A nanobody against lactoylglutathione lyase

The only tryptophan in the target sequence sat in a loop at the binding site, which also took in a helical face and strands bearing both aspartates and hydrophobic residues. The target was lactoylglutathione lyase from Enterobacterales, and the binder was a nanobody. All structures and binding outcomes here were computer predictions, not measurements.

Target sequence: MRIAHIMLRVSNLTRSIKFYTEILNMDLLICKDFPNGKFTIAYVGYGGEFDGALIELTHNWEITEYEIGNGFGHIAIYTEDVFAICDKIILNGGNVVRMPGPKKYGETIIAFATDPDGYQIEFVEYKKTHSINRLNN

Starting nanobody: QVQLQESGGGLVQAGGSLRLSCAASGSGVEMLLVTWYRQAPGKQREWVATMVTEVSKEYASSVEGRFTLSRDNAKNTVYLQMNSLKPEDTAVYYCNLFWKSRDYWGQGTQVTVSS

Here is the predicted structure of the unmutated complex.
């Protein structure tokens, strides 16, 4: 068993797609209108359906705003450079709510941003070879 | 290799209309996330409109109600219908496709609106 996707309700689908694709560099895998239900669904992610969990972005055509509440925390995304992605978010008018830095009981660099609807995203530093690091010689 | 080709620019009097086309070529290319930008001489590139689906379209406030996006999937083409043109719409118009984590740009097409 694996997580197929996490769904987020978004007030402006085009705006959210551009955030996850153009800023966060995900692929847009599919986007489809369902006129009978008056909603549109998009799937974004890093690679195809079996390369990892996707994010489903769902827009109900008549809804312009959502109340997120206090019960959902965040989605975490691994990146090799947390500073670079936060700079890109800021440059593009996005919101970084915790600047890059080590987390409280470790040295892993993290940061927090919000997407266009206010859903929190944690960026977590990931280095493929940190445990096999060798001196130049 | 993905290539985009803009067409349909030209000279038009204020109040006139033009239809721009953005056609894609390349194996397997999908015109799903398509954005029009424009750039007047000496100014920064300005976002104009974005299309994902027939329902999911967004327009800059300066063009909303005057410009309309449409798509012909059989021709792999997105259109920008520009009505009630103003001299301030004068610019080079660029089509962008974001596909497989890359930006693809056309060469641009000149739109000139005379008063």
């Amino acid at each position: 068993m694996r997580i197929a996707h996490i769904m987020l309700r978004v007030s402006n689908l085009t705006r959210s797609i551009k955030f996850y694709t153009e800023i966060l560099n995900m692929d847009l895998l599919i986007c489809k209108d369902f006129p009978n239900g008056k909603f549109t669904i998009a799937y974004v992610g890093y690679g195809g359906e079996f390369d990892g969990a996707l994010i489903e972005l769902t827009h109900n055509w008549e809804i312009t705003e959502y109340e997120i509440g206090n019960g959902f925390g965040h989605i975490a995304i691994y990146t090799e450079d947390v500073f670079a992605i936060c700079d890109k978010i800021i440059l593009n008018g996005g919101n970084v709510v915790r600047m890059p830095g080590p987390k409280k009981y470790g040295e892993t660099i993290i940061a927090f941003a919000t997407d266009p609807d206010g859903y929190q995203i944690e960026f977590v530093e990931y280095k493929k070879t940190h445990s096999i690091n060798r001196l130049n010689n | 290799q993905v290539q985009l080709q803009e067409s349909g620019g030209g000279l038009v009097q204020a109040g006139g209309s033009l239809r721009l086309s953005c056609a894609a070529s390349g194996s397997g290319v999908e015109m799903l996330l398509v954005t029009w930008y424009r750039q007047a001489p000496g100014k920064q590139r300005e976002w104009v409109a974005t299309m994902v689906t027939e329902v999911s379209k967004e327009y800059a406030s300066s063009v909303e109600g005057r410009f309309t996006l449409s798509r012909d999937n059989a021709k792999n083409t997105v259109y920008l219908q520009m009505n009630s043109l103003k001299p301030e719409d004068t610019a080079v118009y660029y089509c962008n496709l974001f596909w497989k984590s890359r930006d693809y740009w056309g060469q641009g097409t000149q739109v000139t609106v005379s008063s």

Numbering ran sequentially along each chain, not by an antibody scheme. Every substitution was in the binder, and each design was built on the running best and compared with it.

At the start, binder CDR1 rested on target Ile17 and Leu28. CDR2 stretched from the target's helix to its Asp33 and Trp61, while CDR3 met target Thr21, Glu22, Asn25 and Asp27.

Design 1, p.Leu32Val + p.Ser56Gly + p.Ser101Ala, was expected to hurt binding badly. Binder Leu32 had lain against target Leu28, and binder Ser101 had hydrogen-bonded to target Asp27 and the Asn25 backbone. Valine has less reach and alanine lacks a hydroxyl, so either may have mattered, but no reliable pose emerged to show it.

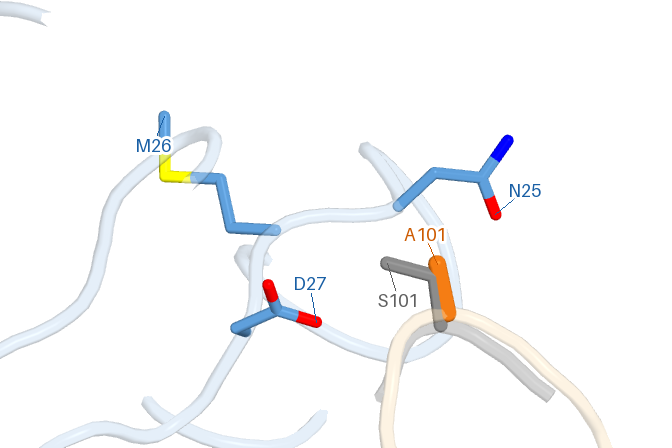
p.Ser101Ala beside target Asn25, Met26 and Asp27, with the old side chain gray, the new one orange and target residues blue. Dashes in these pictures mark polar contacts in a single prediction; only those that persist from model to model count as bonds in the text.

Design 2, p.Thr50Ile + p.Val55Arg + p.Phe98Leu, was far inferior by the score. Isoleucine could not repeat the side-chain hydrogen bonding available to binder Thr50, which had bonded to target Lys18. Arginine put a long, charged chain where valine had nestled against target Asp33 and Trp61, and leucine removed the ring lying on target Thr21 and Glu22. With the pose uncertain, these remained possible causes only.

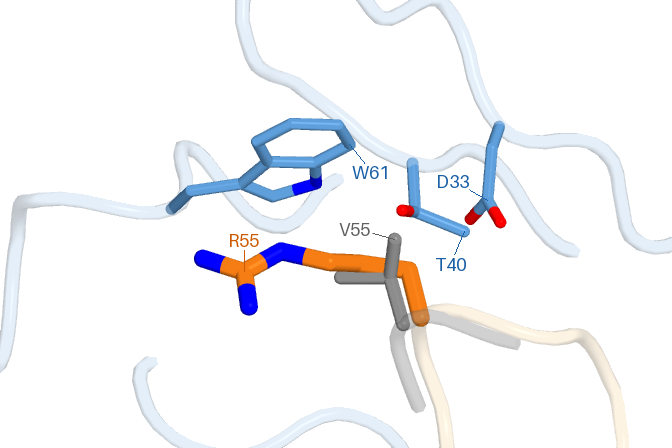
p.Val55Arg with target Asp33, Thr40 and Trp61.

Design 3 combined p.Val29Ala + p.Ser56Asp + p.Phe98Tyr and was expected to hurt greatly. Binder Val29 had made no steady contact, and Ser56 had only grazed target Leu13, Thr14, Asp33 and Thr40. A new negative charge near target Asp33 may have been repelled, though the complex could not be placed with confidence.

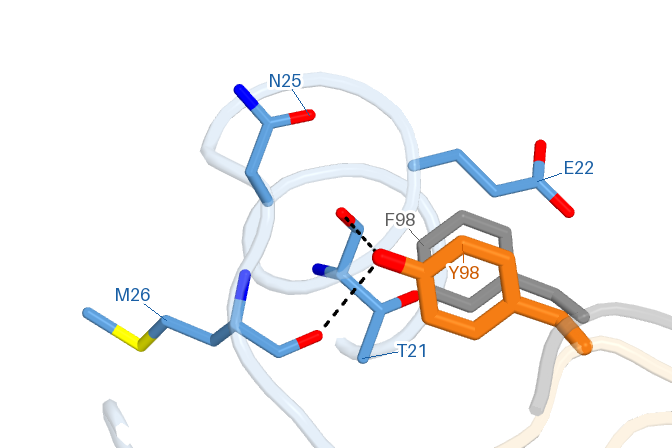
p.Phe98Tyr with target Thr21, Glu22, Asn25 and Met26.

In design 4, p.Val52Ile + p.Ser56Glu + p.Ser101Tyr proved much inferior by the score. Binder Val52 had fitted against target Ile17 and Cys31, where a larger residue might crowd. Glutamate again brought an acid near target Asp33, and tyrosine replaced a small hydrogen-bonding residue with a ring. No dependable pose distinguished these explanations.

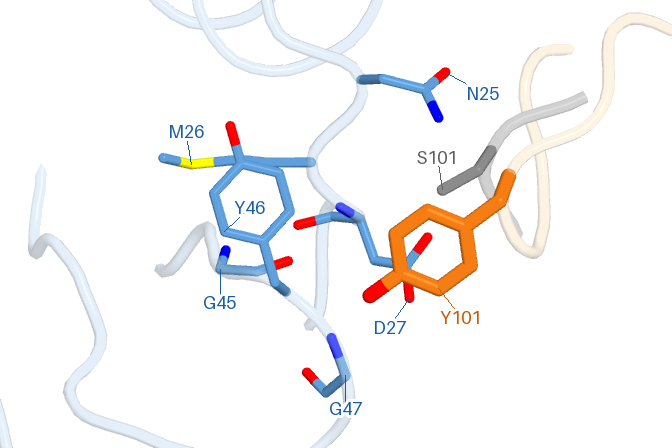
p.Ser101Tyr laid onto the earlier pose, near target Asn25, Asp27 and Tyr46.

Design 5, p.Leu32Phe + p.Val52Thr + p.Ser101Arg, was expected to hurt severely. It enlarged the binder residue on target Leu28 and put a hydroxyl into the hydrophobic contact with target Ile17 and Cys31. Arginine could in principle complement target Asp27, but its placement was unresolved, as was the whole pose.

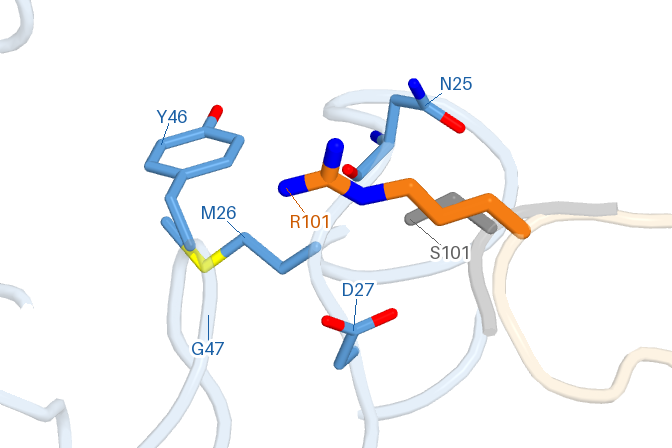
p.Ser101Arg with target Asn25, Met26, Asp27 and Tyr46.

With p.Glu54Phe + p.Ser56Tyr + p.Lys100Arg, design 6 was inferior by a wide margin in the score. All three original residues had only brushed the target, so lost contacts did not explain this. Two new aromatic rings in CDR2 may have been hard to accommodate around target Asp33, but there was no trustworthy pose to check.

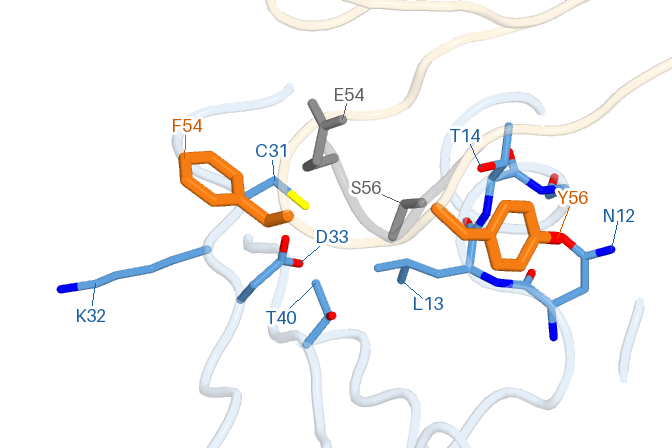
p.Glu54Phe and p.Ser56Tyr laid onto the earlier pose, near target Leu13, Thr14, Asp33 and Thr40.

Design 7, p.Leu33Asn + p.Thr35Ala + p.Val52Pro, was also expected to hurt badly. Binder Leu33 and Val52 had both covered target Ile17, whereas Thr35 had hardly met the helix. A polar amide and a backbone-constraining proline plausibly spoiled that hydrophobic patch, although no firm pose was obtained.

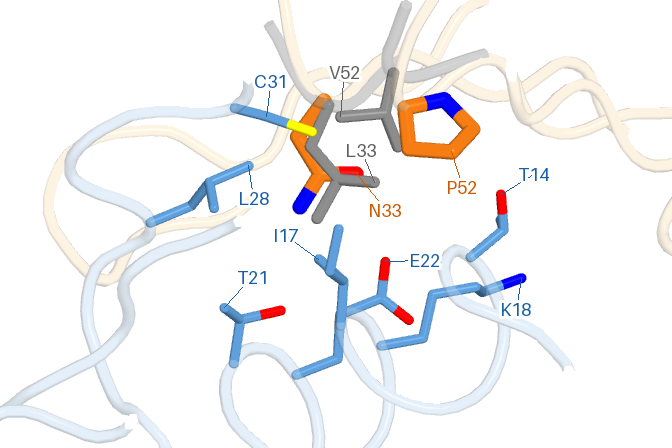
p.Leu33Asn and p.Val52Pro laid onto the earlier pose, around target Ile17, Leu28 and Cys31.

Design 8, p.Val55Ile + p.Ser56Asn + p.Ser101Met, was inferior by the score. Isoleucine added bulk against target Asp33 and Trp61, and methionine lacked the hydroxyl that serine had offered near target Asn25 and Asp27. The pose was again too uncertain to reveal new contacts.

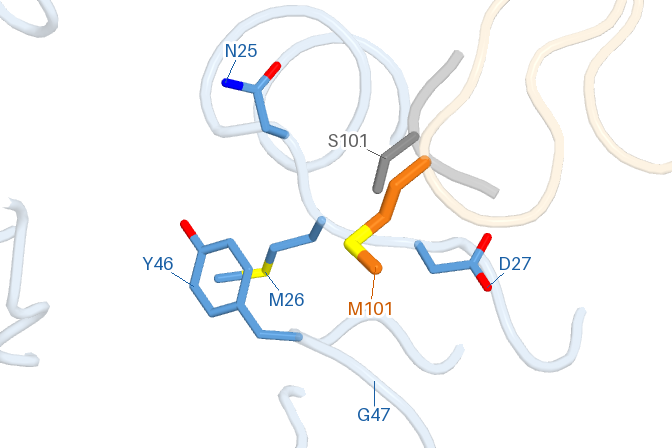
p.Ser101Met with target Asn25, Met26, Asp27 and Tyr46.

For design 9, p.Val55Ile + p.Ser56Gly + p.Lys100Arg was expected to hurt considerably, and no convincing pose formed. Isoleucine may have fitted poorly against target Trp61, or the neighboring glycine may have loosened CDR2. The starting nanobody remained the running best.

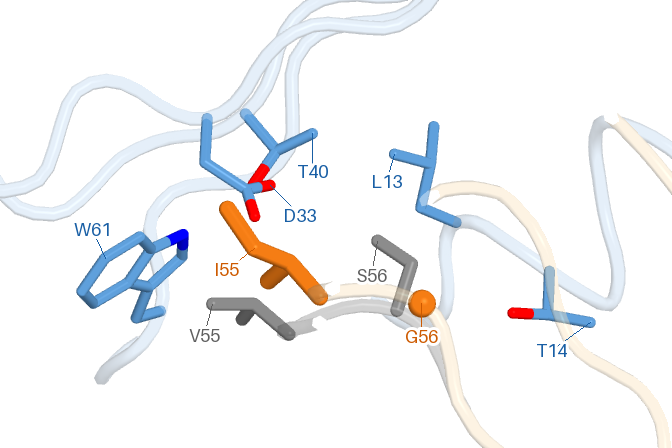
p.Val55Ile and p.Ser56Gly laid onto the earlier pose, near target Asp33, Thr40 and Trp61.

Design 10, p.Thr50Trp + p.Phe98Asn + p.Ser101Arg, came out inferior by the score. The nanobody docked differently. Binder Trp50 lay on target Phe34 and Phe39 instead of Thr14 and Lys18. Binder Asn98 met target Ile30 and Lys32 and bonded to the Cys31 backbone, while binder Arg101 rested on target Leu28. These new contacts apparently did not repay the loss of the original arrangement.

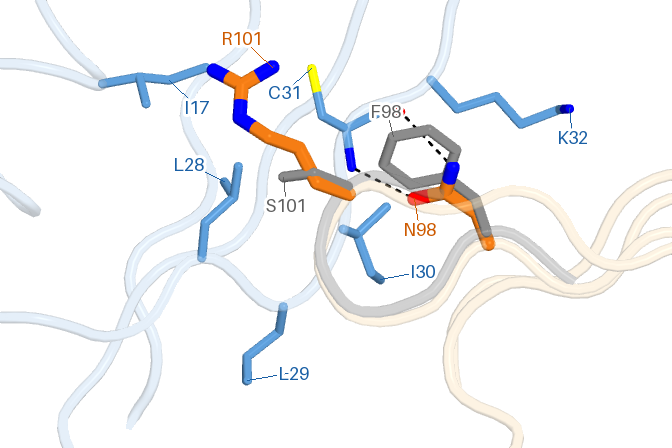
p.Phe98Asn and p.Ser101Arg near target Leu28, Ile30, Cys31 and Lys32, with the old binder laid onto the new pose.

Design 11, p.Ser56Asn + p.Phe98Trp + p.Lys100Arg, was expected to help and became the running best. Binder Asn56 now lay against target Leu13 and hydrogen-bonded to Thr40, an amide supplying polar reach without negative charge. Binder Trp98 kept the contacts with target Thr21 and Glu22, extended to Asn25 and bonded to the Met26 backbone, as an indole NH can and a phenyl ring cannot. Binder Arg100 still only skimmed target Asp27.

The contacts pointed to binder positions 56 and 98, but neither was tested alone. Asn56 and Arg100 had both appeared in inferior designs, so a substitution could not be judged apart from its companions.

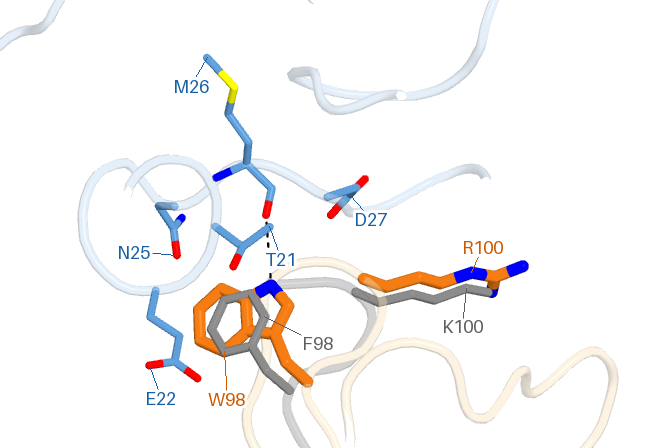
p.Phe98Trp and p.Lys100Arg with target Thr21, Glu22, Asn25, Met26 and Asp27.

Design 12, p.Leu33Tyr + p.Thr53Ser + p.Ser101Arg, was superior by the score, and all three substitutions were carried forward. Binder Tyr33 retained the contact with target Ile17 and added a hydrogen bond to Glu22. Binder Ser53 preserved the bond to target Asp33 while giving up threonine's packing there and on Cys31. Binder Arg101 traded serine's hydrogen bonds for broader contact along target Asn25, Met26 and Asp27. Its presence in designs 5 and 10 suggested that any benefit depended on the rest of the interface.

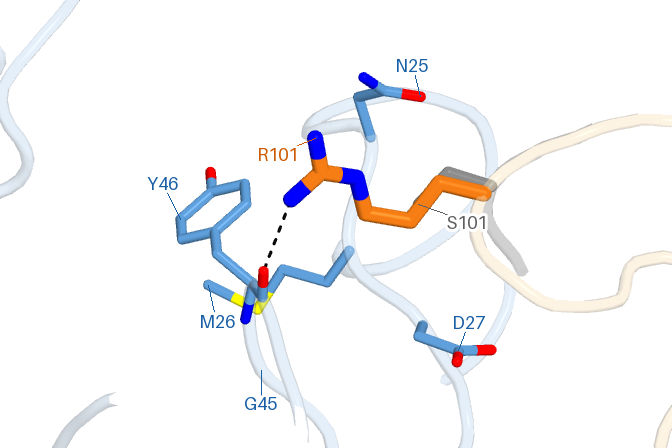
p.Ser101Arg with target Asn25, Met26, Asp27 and Tyr46.

Design 13, p.Glu58Asp + p.Trp98Val + p.Arg100Asn, was expected to hurt substantially and was discarded. The shorter acid at binder position 58 bonded to target Thr14 instead of Asn12. Binder Val98 touched only target Glu22, losing Thr21, Asn25 and the Met26 bond. Binder Asn100 lacked the backbone bond to target Asp27 that Arg100 had by then acquired. Binder Arg101 gained a salt bridge to target Asp27 but left Met26. The missing indole was a likely contributor, and one new salt bridge evidently did not compensate for the losses.

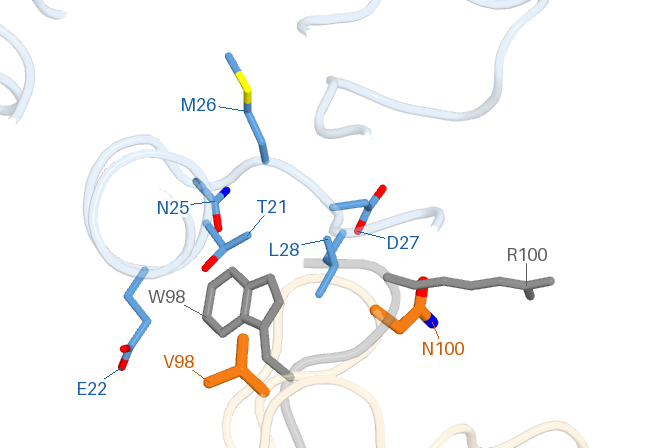
p.Trp98Val and p.Arg100Asn with target Thr21, Glu22, Asn25, Met26 and Asp27.

Design 14, p.Glu30Arg + p.Tyr33Leu + p.Asp103Ser, was superior by the score and took over as the running best. Binder Arg30 hydrogen-bonded to the backbone of target Leu29, which glutamate had scarcely reached. Restoring binder Leu33 kept the contact with target Ile17 and gave up Glu22, so tyrosine's extra bond appeared dispensable. Binder position 103 had no steady contact before or after. Elsewhere, binder Thr50 regained its bond to target Lys18, and binder Arg101 lost its packing on target Asn25. Removing two acids may also have suited the nearby target carboxylates.

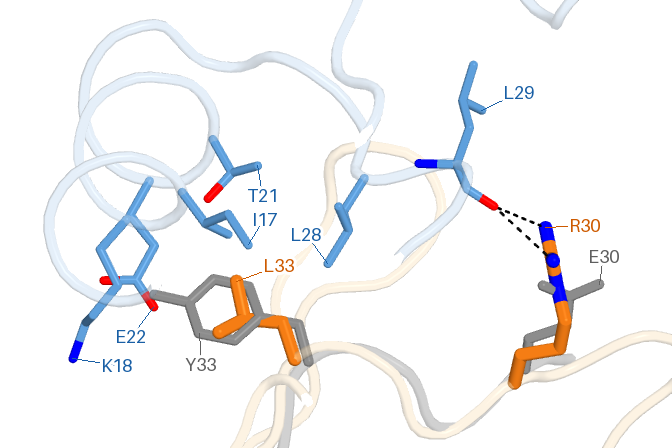
p.Tyr33Leu and p.Glu30Arg with target Ile17, Glu22, Leu28 and Leu29.

Design 15, p.Thr50Glu + p.Ser53Gly + p.Glu54His, was expected to hurt heavily. Binder Thr50 had touched target Thr14 and bonded to Lys18, while binder Ser53 and the Glu54 backbone had both bonded to target Asp33. Glycine removed a hydroxyl, and glutamate may have been too long for position 50 despite the nearby lysine. No credible pose settled the matter.

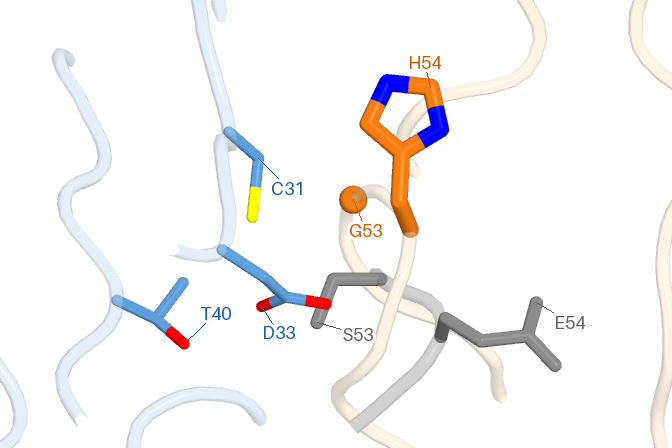
p.Ser53Gly and p.Glu54His laid onto the earlier pose, near target Cys31, Asp33 and Thr40.

The overall best was design 14, far superior to the start by the score and with a confidently predicted interface. It carried p.Glu30Arg + p.Thr53Ser + p.Ser56Asn + p.Phe98Trp + p.Lys100Arg + p.Ser101Arg + p.Asp103Ser.

Final nanobody: QVQLQESGGGLVQAGGSLRLSCAASGSGVRMLLVTWYRQAPGKQREWVATMVSEVNKEYASSVEGRFTLSRDNAKNTVYLQMNSLKPEDTAVYYCNLWWRRRSYWGQGTQVTVSS

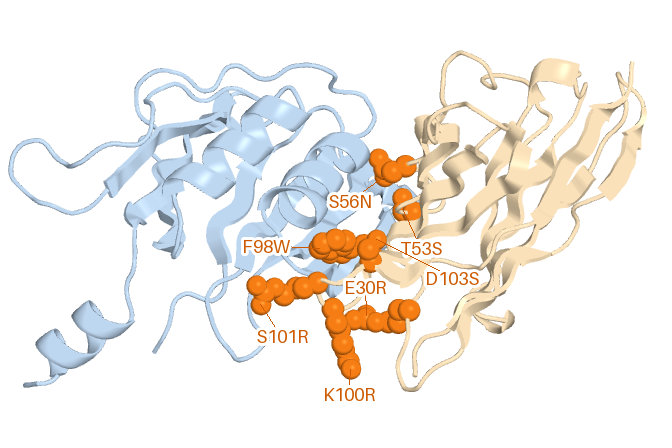
The final complex, with the target pale blue, the binder pale orange and side chains that differ from the start as orange spheres.

The predictions favored a hydrophobic core, with binder Leu32 on target Leu28, binder Leu33 and Val52 on target Ile17, and binder Val55 on target Trp61. Around it they favored well-placed polar groups in CDR2: small hydroxyl residues at 50 and 53 for target Lys18 and Asp33, a neutral amide at 56 for target Thr40, and glutamate at 58 for target Asn12. In CDR3 they favored tryptophan at 98, spanning target Thr21 to Met26, and arginine at 101, lying on target Met26 and Asp27 and bonding to the Asn25 and Tyr46 backbones. Arginine at binder position 30 added a bond to the target Leu29 backbone.

The predictions disfavored designs with acids or glycine at binder position 56, smaller non-aromatic residues at 98, or replacements for Leu32, Thr50, Val52 or Val55. Because substitutions always came in groups, these preferences described combinations more securely than any single residue.